Designing a nanobody against a Gemmatimonadaceae toxin

A tryptophan stands out among the leucines, isoleucines and acidic residues of a largely helical site on the target, a toxin from a Gemmatimonadaceae bacterium. The binder is a nanobody of 122 residues.

Target sequence: MLLTYVLSSVARDDLLSIWAFTADRWDEDQADVYIDAIIVRFAWLTRNAGLWHERSELGDGIHSYPEESHVIIFRAVDAKLQIIRVPHASMDLDQHVP

Starting nanobody: DVQLVESGGGSVQAGGSLRLSCAASGRTSRLNAMAWFRQAPGKEREFVVAILLSGGATSYADSVKGRFTISVDNAKDTVYLQMNSLKPEDTAVYYCAATRFSTDAAELMRYWGLGTQVTVSS

Predicted complex (target, then binder):
Amino acid sequence: MLLTYVLSSVARDDLLSIWAFTADRWDEDQADVYIDAIIVRFAWLTRNAGLWHERSELGDGIHSYPEESHVIIFRAVDAKLQIIRVPHASMDLDQHVP
Amino acid sequence: DVQLVESGGGSVQAGGSLRLSCAASGRTSRLNAMAWFRQAPGKEREFVVAILLSGGATSYADSVKGRFTISVDNAKDTVYLQMNSLKPEDTAVYYCAATRFSTDAAELMRYWGLGTQVTVSS
């Protein structure tokens, strides 16, 4: 069974921005690999709830998990994993999580 | 640089069967997921089924589980959708979609076919 997650519009835009930055800096093949690693992590998170990093300071039910130079911010809603944002690991999360 | 062509659509009575095909051509070696979506008149496009080409993992919408089966021809980059026990509610344009990513999310599909009509009459 593939995946039970949904992306917010902001998370989709984050992925597009990451792809564009990576492709410009290196190439499209590396951008594709980098983005696919993040996407595969979304699916992995749906199967590994015990490994989520709780981030209740960012809001009720908010969790995070690192992937490469980015952090996946998400919560469980209605039996689905809602992907909220994918900011760079060095960013101040208070400014980038709705 | 990838083209998807659906075929096999048509009209059938409720309880009948149809088999859709989606042939991928062009730069297909990097594709990793193929999927079927459908859209009925006046409704949002909805997910039907997906398959990961690298491992054969599948995902089905609840409304079609047990009735629809996706398969792939490893030699030809062709995906099939066997649709059994068809209902009037299955009436829609069926679209094939593909991506290089390991996903079934419509937002991450890169290539789309033009669609094939399936009509199920009661």

Numbering runs sequentially along each chain and follows no antibody scheme. All structures and changes in binding here are computed, and none has been checked by experiment. Each design is built on the best so far, called the current lead, and compared with it. Substitutions always belong to the binder.

Q: The binder's S102, in CDR3, hydrogen-bonds through its backbone to the target's D36. How does S102->T compare with the starting design in affinity?

A: It is predicted to outperform it and becomes the current lead. Threonine keeps the backbone bond, adds a hydrogen bond to D36 and packs against the target's V40. Its hydroxyl and methyl probably suit a spot where an acid neighbors a hydrophobic residue.

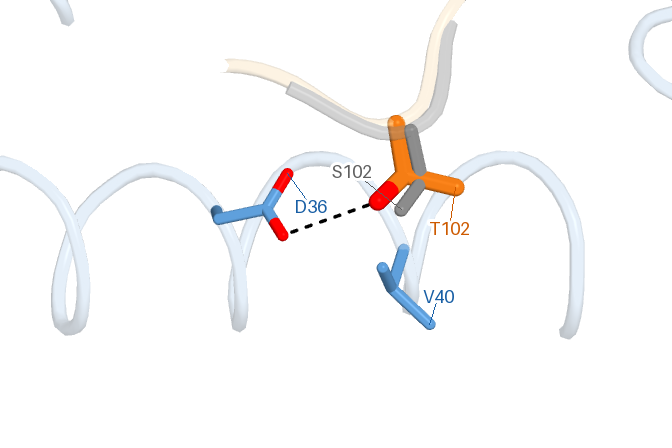
S102->T near target D36 and V40, with the old side chain gray, the new one orange and target residues blue. These views use one predicted model apiece and draw its polar contacts as dashes; the text counts only contacts that most of the models share.

Q: R30, in CDR1, lies against the target's D29 and forms a salt bridge with it. E107, in CDR3, makes a backbone hydrogen bond to the target's R12. How would you rate R30->F + E107->G?

A: Very harmful, by prediction. No reliable bound arrangement emerges. Phenylalanine cannot pair with an acid and glycine may loosen the loop, but their effects cannot be separated here.

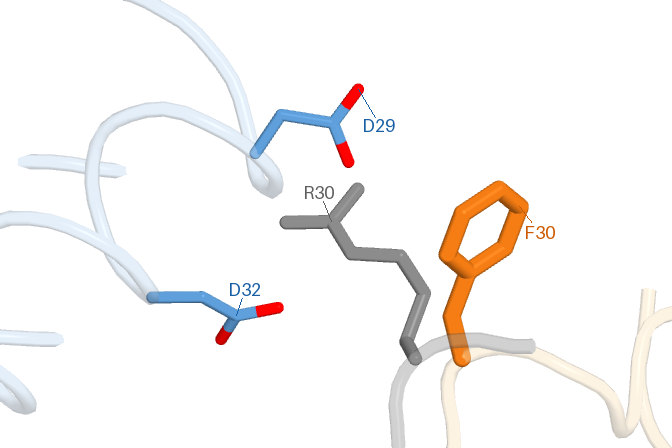
R30->F with target D29 and D32.

Q: Does E107->Y alone, at that backbone bond to the target's R12, improve complementarity?

A: No, predicted binding worsens sharply, and the binder's placement is uncertain. Tyrosine could still make a backbone bond, so the cause may be its bulk or the loss of negative charge near the arginine.

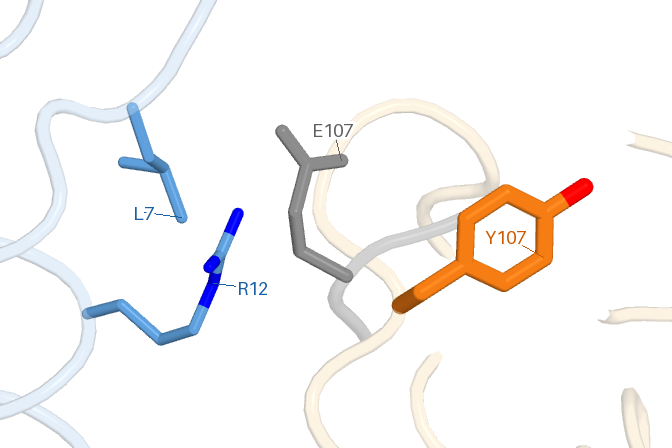
E107->Y with target L7 and R12.

Q: Say we engineer R30->N, replacing the arginine paired with the target's D29. Gain, loss, or no real change?

A: A predicted loss, with no dependable model of the complex. Asparagine is polar but short and neutral, and the missing salt bridge is the likely cost.

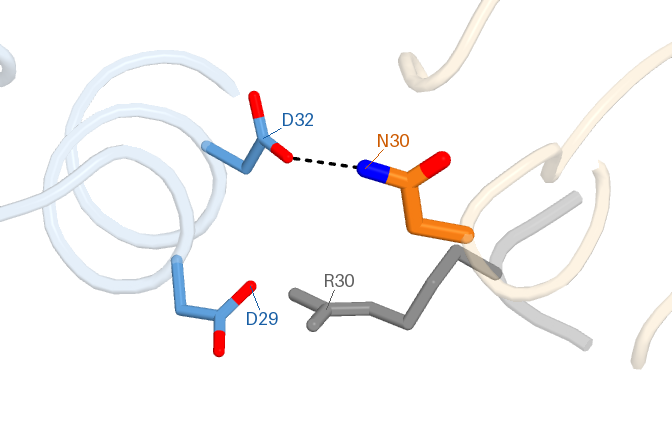
R30->N with target D29 and D32.

Q: F101, in CDR3, rests on the target's helix at D32, I35, D36 and I39. How does F101->I compare with the current lead?

A: Its predicted affinity falls short, and its contacts cannot be read with confidence. Isoleucine is hydrophobic too, but branches close to the backbone and may cover this surface poorly.

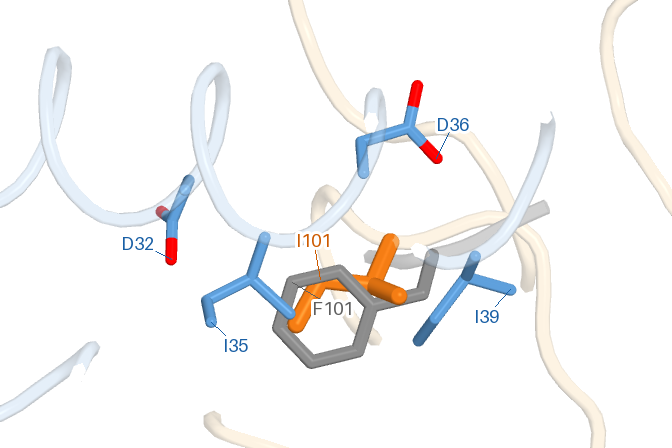
F101->I with target D32, I35, D36 and I39.

Q: L108, in CDR3, sits against the target's L7 and I39. How would you rate L108->R?

A: Strongly harmful in the model, which finds no convincing fit. A long, charged side chain probably suits this hydrophobic patch badly, especially with the target's R12 nearby.

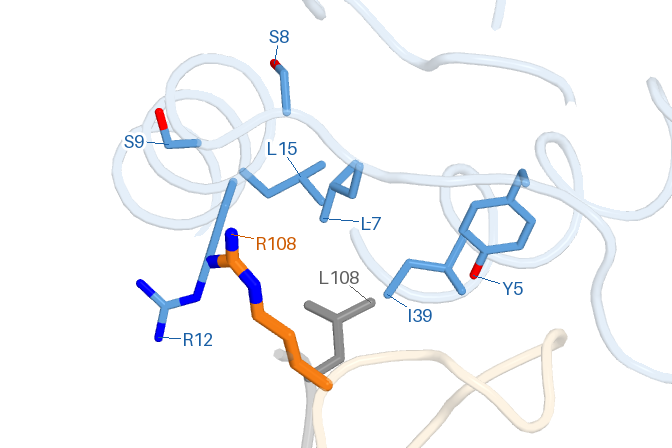
L108->R laid onto the earlier design's pose, with target Y5, L7, S8, S9, R12, L15 and I39.

Q: T102 engages the target's D36 and V40, while L108 meets its L7 and I39. Does T102->L + L108->I improve the fit?

A: No, computed binding is much worse, and the geometry is unresolved. Position 102 loses its hydroxyl and position 108 changes its branching. Either could be responsible.

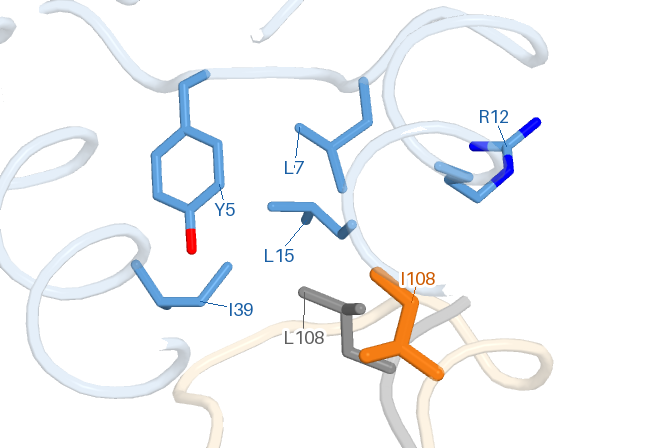
L108->I with target Y5, L7, R12, L15 and I39.

Q: Say we put R30->Y opposite the target's D29, the arginine's salt-bridge partner. Gain, loss, or no real change?

A: A large predicted loss, without a trustworthy pose. Tyrosine can donate a hydrogen bond, but a neutral ring is apparently a poor replacement for a flexible cation.

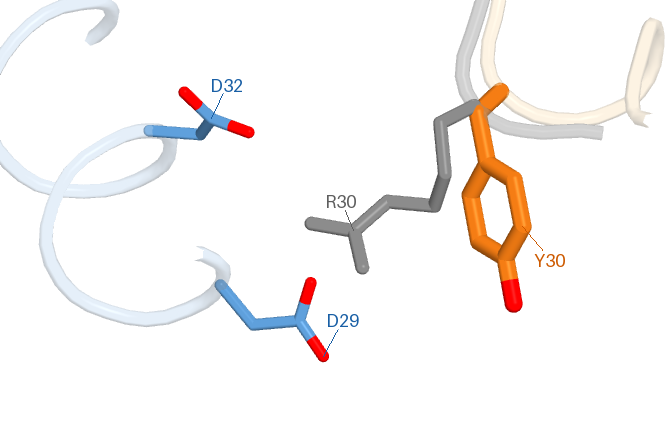
R30->Y with target D29 and D32.

Q: At the same contact with the target's D29, how does R30->K compare with the current lead?

A: It is predicted to bind better and is carried forward. Lysine forms salt bridges with both D29 and D32 on the target, although the binder's F101 stops touching D32. Set beside asparagine and tyrosine, this suggests that positive charge matters here, and that lysine is better placed to share it between the acids.

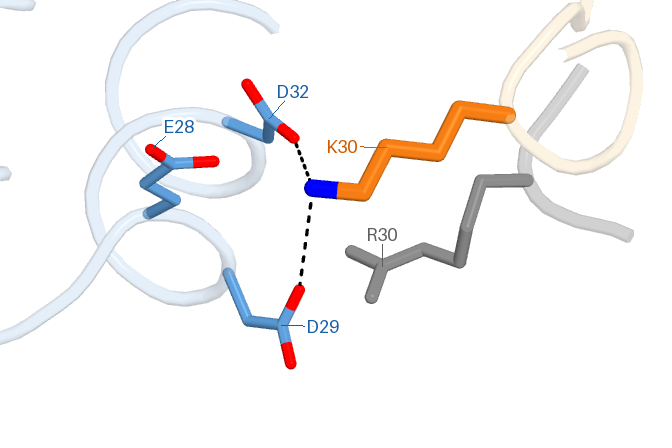
R30->K with target E28, D29 and D32.

Q: T102 hydrogen-bonds to the target's D36 and leans on its V40. How would you rate T102->R?

A: Harmful, according to the prediction. Arginine keeps the backbone bond, packs on D36 and V40, and replaces the other hydrogen bond with a salt bridge to D36. These contacts look favorable and do not explain the decline. Perhaps compact threonine is simply easier to hold in place.

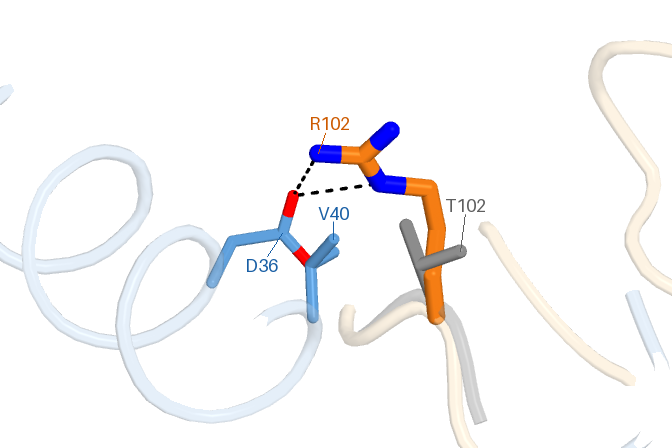
T102->R with target D36 and V40.

Q: R100, in CDR3, packs against the target's D32 and forms a salt bridge with it. F101 covers the target's I35, D36 and I39. Does R100->E + F101->L improve complementarity?

A: No, predicted binding is about unchanged, and the current lead stays. Leucine keeps the ring's contacts, while glutamate brings a like charge close to D32. The binder's K30 loses its bridge to D32, but its R110 gains one, which may compensate. A tie for the pair does not show that each substitution is harmless.

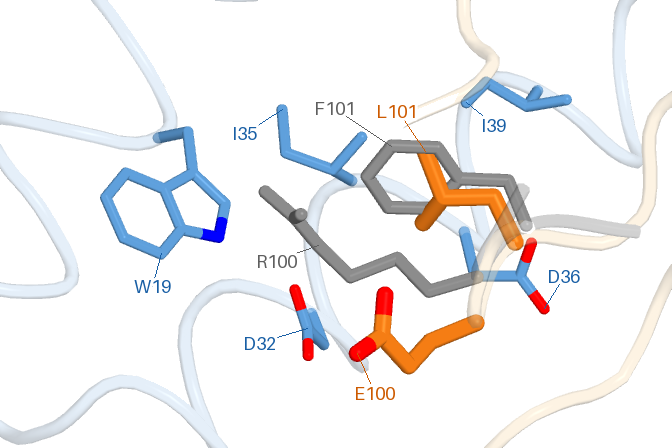
R100->E + F101->L with target W19, D32, I35, D36 and I39.

Q: Say we introduce F101->D + T103->E, where F101 lies on the target's I35, D36 and I39, and T103, also in CDR3, hydrogen-bonds to its Y5. Gain, loss, or no real change?

A: A heavy computed loss, with no settled binding mode. Aspartate plausibly clashes in charge with the acidic helix and gives up hydrophobic packing, but glutamate at 103 may share the blame.

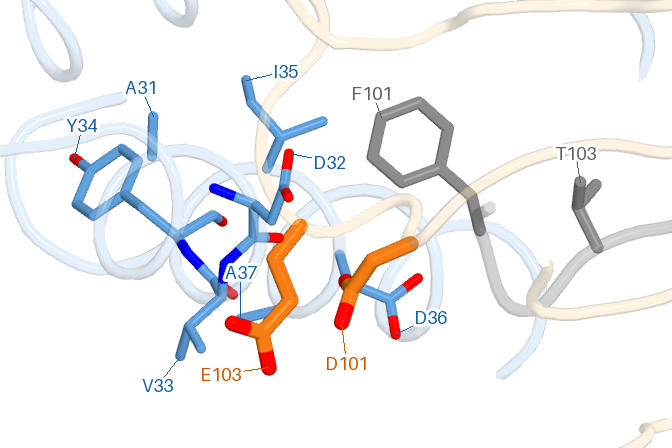
F101->D + T103->E laid onto the earlier design's pose, with target A31 through A37.

Q: How does L108->V, at the contact with the target's L7 and I39, compare with the current lead?

A: It falls far short in predicted affinity and cannot be placed reliably. Valine may be too short to span the patch. Together with the arginine result, this suggests a need for leucine's shape as well as its hydrophobicity.

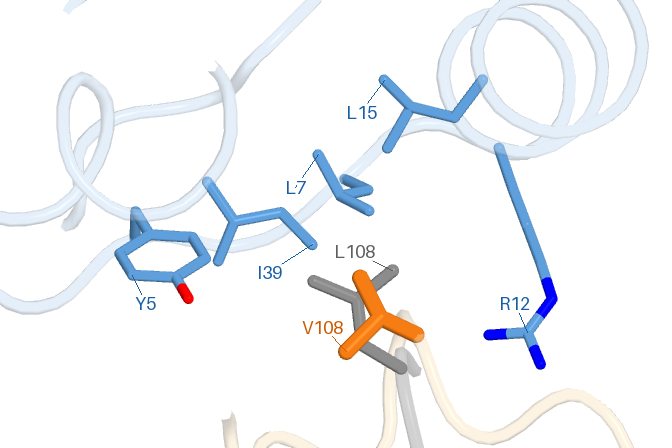
L108->V with target Y5, L7, R12, L15 and I39.

Q: How would you rate R100->L, which replaces an arginine packed against and paired with the target's D32?

A: Very harmful in the calculation, which yields no credible complex. Losing the salt bridge cannot be the whole explanation, since glutamate was tolerated here alongside F101->L. The position may need a polar side chain, or that earlier design may have benefited from its rearranged contacts.

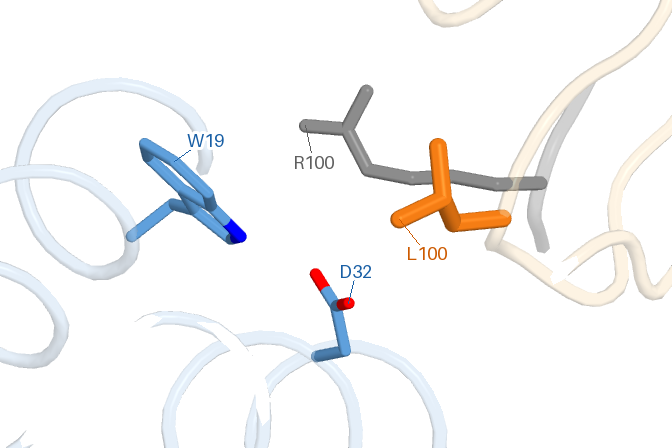
R100->L with target W19 and D32.

Q: The binder's N32, in CDR1, only grazes the target's D36, while F101 rests on I35, D36 and I39. Does N32->K + F101->W improve complementarity?

A: Yes, predicted binding improves, making this the current lead. Lysine forms a salt bridge with D36. Tryptophan keeps the old packing, extends it to the target's W19 and D32, and hydrogen-bonds to D32. Elsewhere, the binder's S59 and E107 gain packing on the target's M1 and R12 respectively, while K30 loses its bridge to D32. Both the added charge and the larger ring could help, and neither is tested alone.

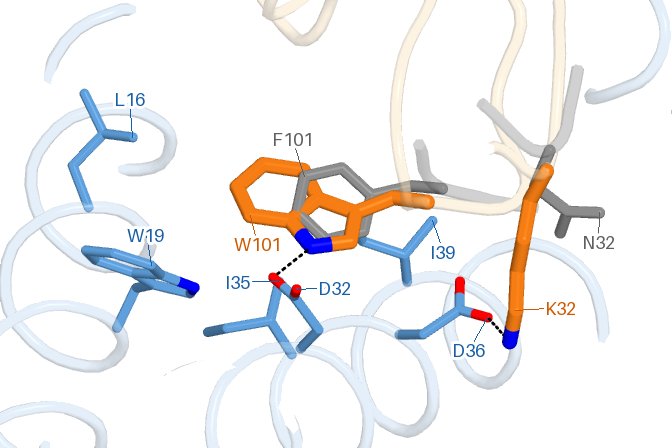
N32->K + F101->W with target L16, W19, D32, I35, D36 and I39.

Q: E107 now packs against the target's R12 as well as making its backbone bond. Say we engineer E107->Y into this lead. Gain, loss, or no real change?

A: A large predicted loss, again with no clear pose. The same result in a different background strengthens the inference that glutamate suits the space beside R12 better than a neutral ring.

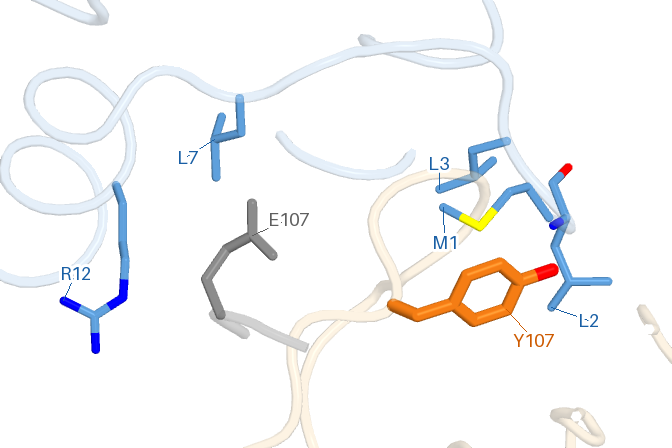
E107->Y laid onto the earlier design's pose, with target M1, L2, L3, L7 and R12.

Q: T103 hydrogen-bonds to Y5 on the target's strand. How does T103->R compare with the current lead?

A: It is predicted to fall well short, and the interface is left undefined. Arginine may be too long to preserve that bond. The design carrying glutamate here also fared badly, though it had another substitution.

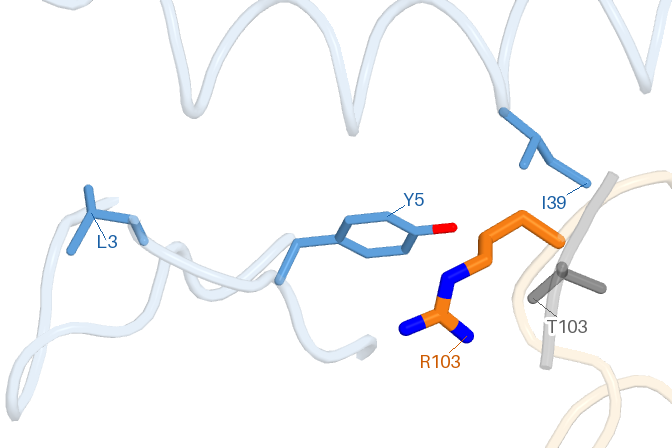
T103->R with target L3, Y5 and I39.

Q: A105, in CDR3, has no consistent contact with the target. How would you rate A105->K?

A: Beneficial, by prediction, and it is kept. Lysine hydrogen-bonds to the backbone of the target's Y5 and packs against that residue. Its length probably lets it reach a strand that alanine could not engage.

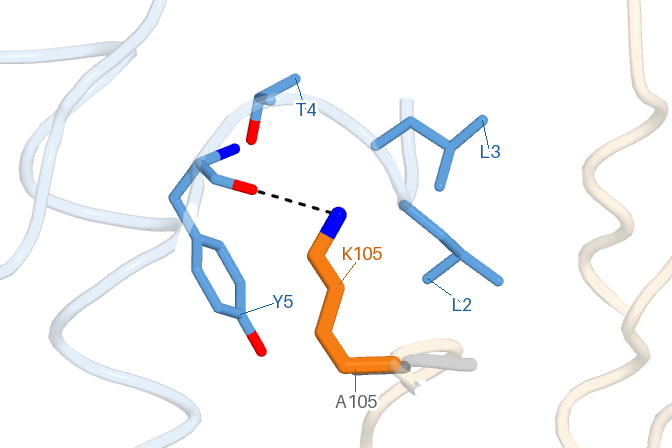
A105->K with target L2, L3, T4 and Y5.

The best design overall carries R30->K + N32->K + F101->W + S102->T + A105->K. It is predicted to bind far better than the starting nanobody, and its interface is modelled with confidence.

Final sequence: DVQLVESGGGSVQAGGSLRLSCAASGRTSKLKAMAWFRQAPGKEREFVVAILLSGGATSYADSVKGRFTISVDNAKDTVYLQMNSLKPEDTAVYYCAATRWTTDKAELMRYWGLGTQVTVSS

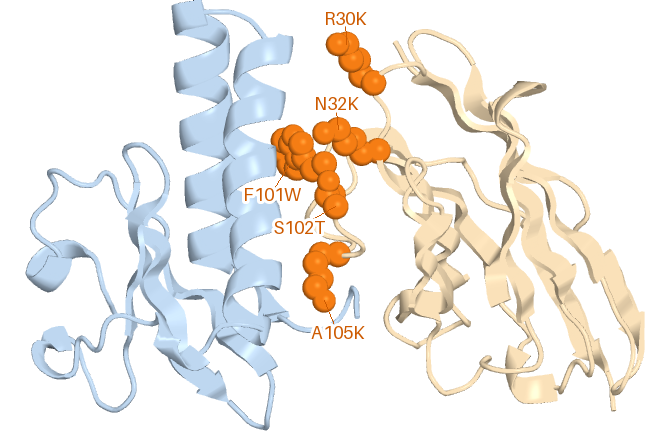
The final complex, with the target pale blue, the binder pale orange and side chains that differ from the start as orange spheres.

The predictions favor positive charge facing the target's acidic helix. In the final model, the binder's K32 pairs with D36, R100 with D29 and D32, and R110 with D32. Lysine is the best residue tried at position 30, although its salt bridges do not persist in that model. Charge is no universal remedy, since threonine beats arginine at 102, between the target's D36 and V40.

For packing, the predictions favor a broad hydrophobic side chain at 101, where tryptophan, introduced together with K32, spans the target's W19, I35 and I39. They also favor leucine at 108, against the target's L7 and I39. At the edges, the binder's T103 and K105 hold the target's Y5, and E107 meets its R12. The binder's L52, S59 and D104 touch the target's L2, but remain untested.

The substitutions to avoid, on these predictions, are neutral residues at 30, leucine at 100, isoleucine at 101, arginine at 102, 103 or 108, tyrosine at 107 and valine at 108.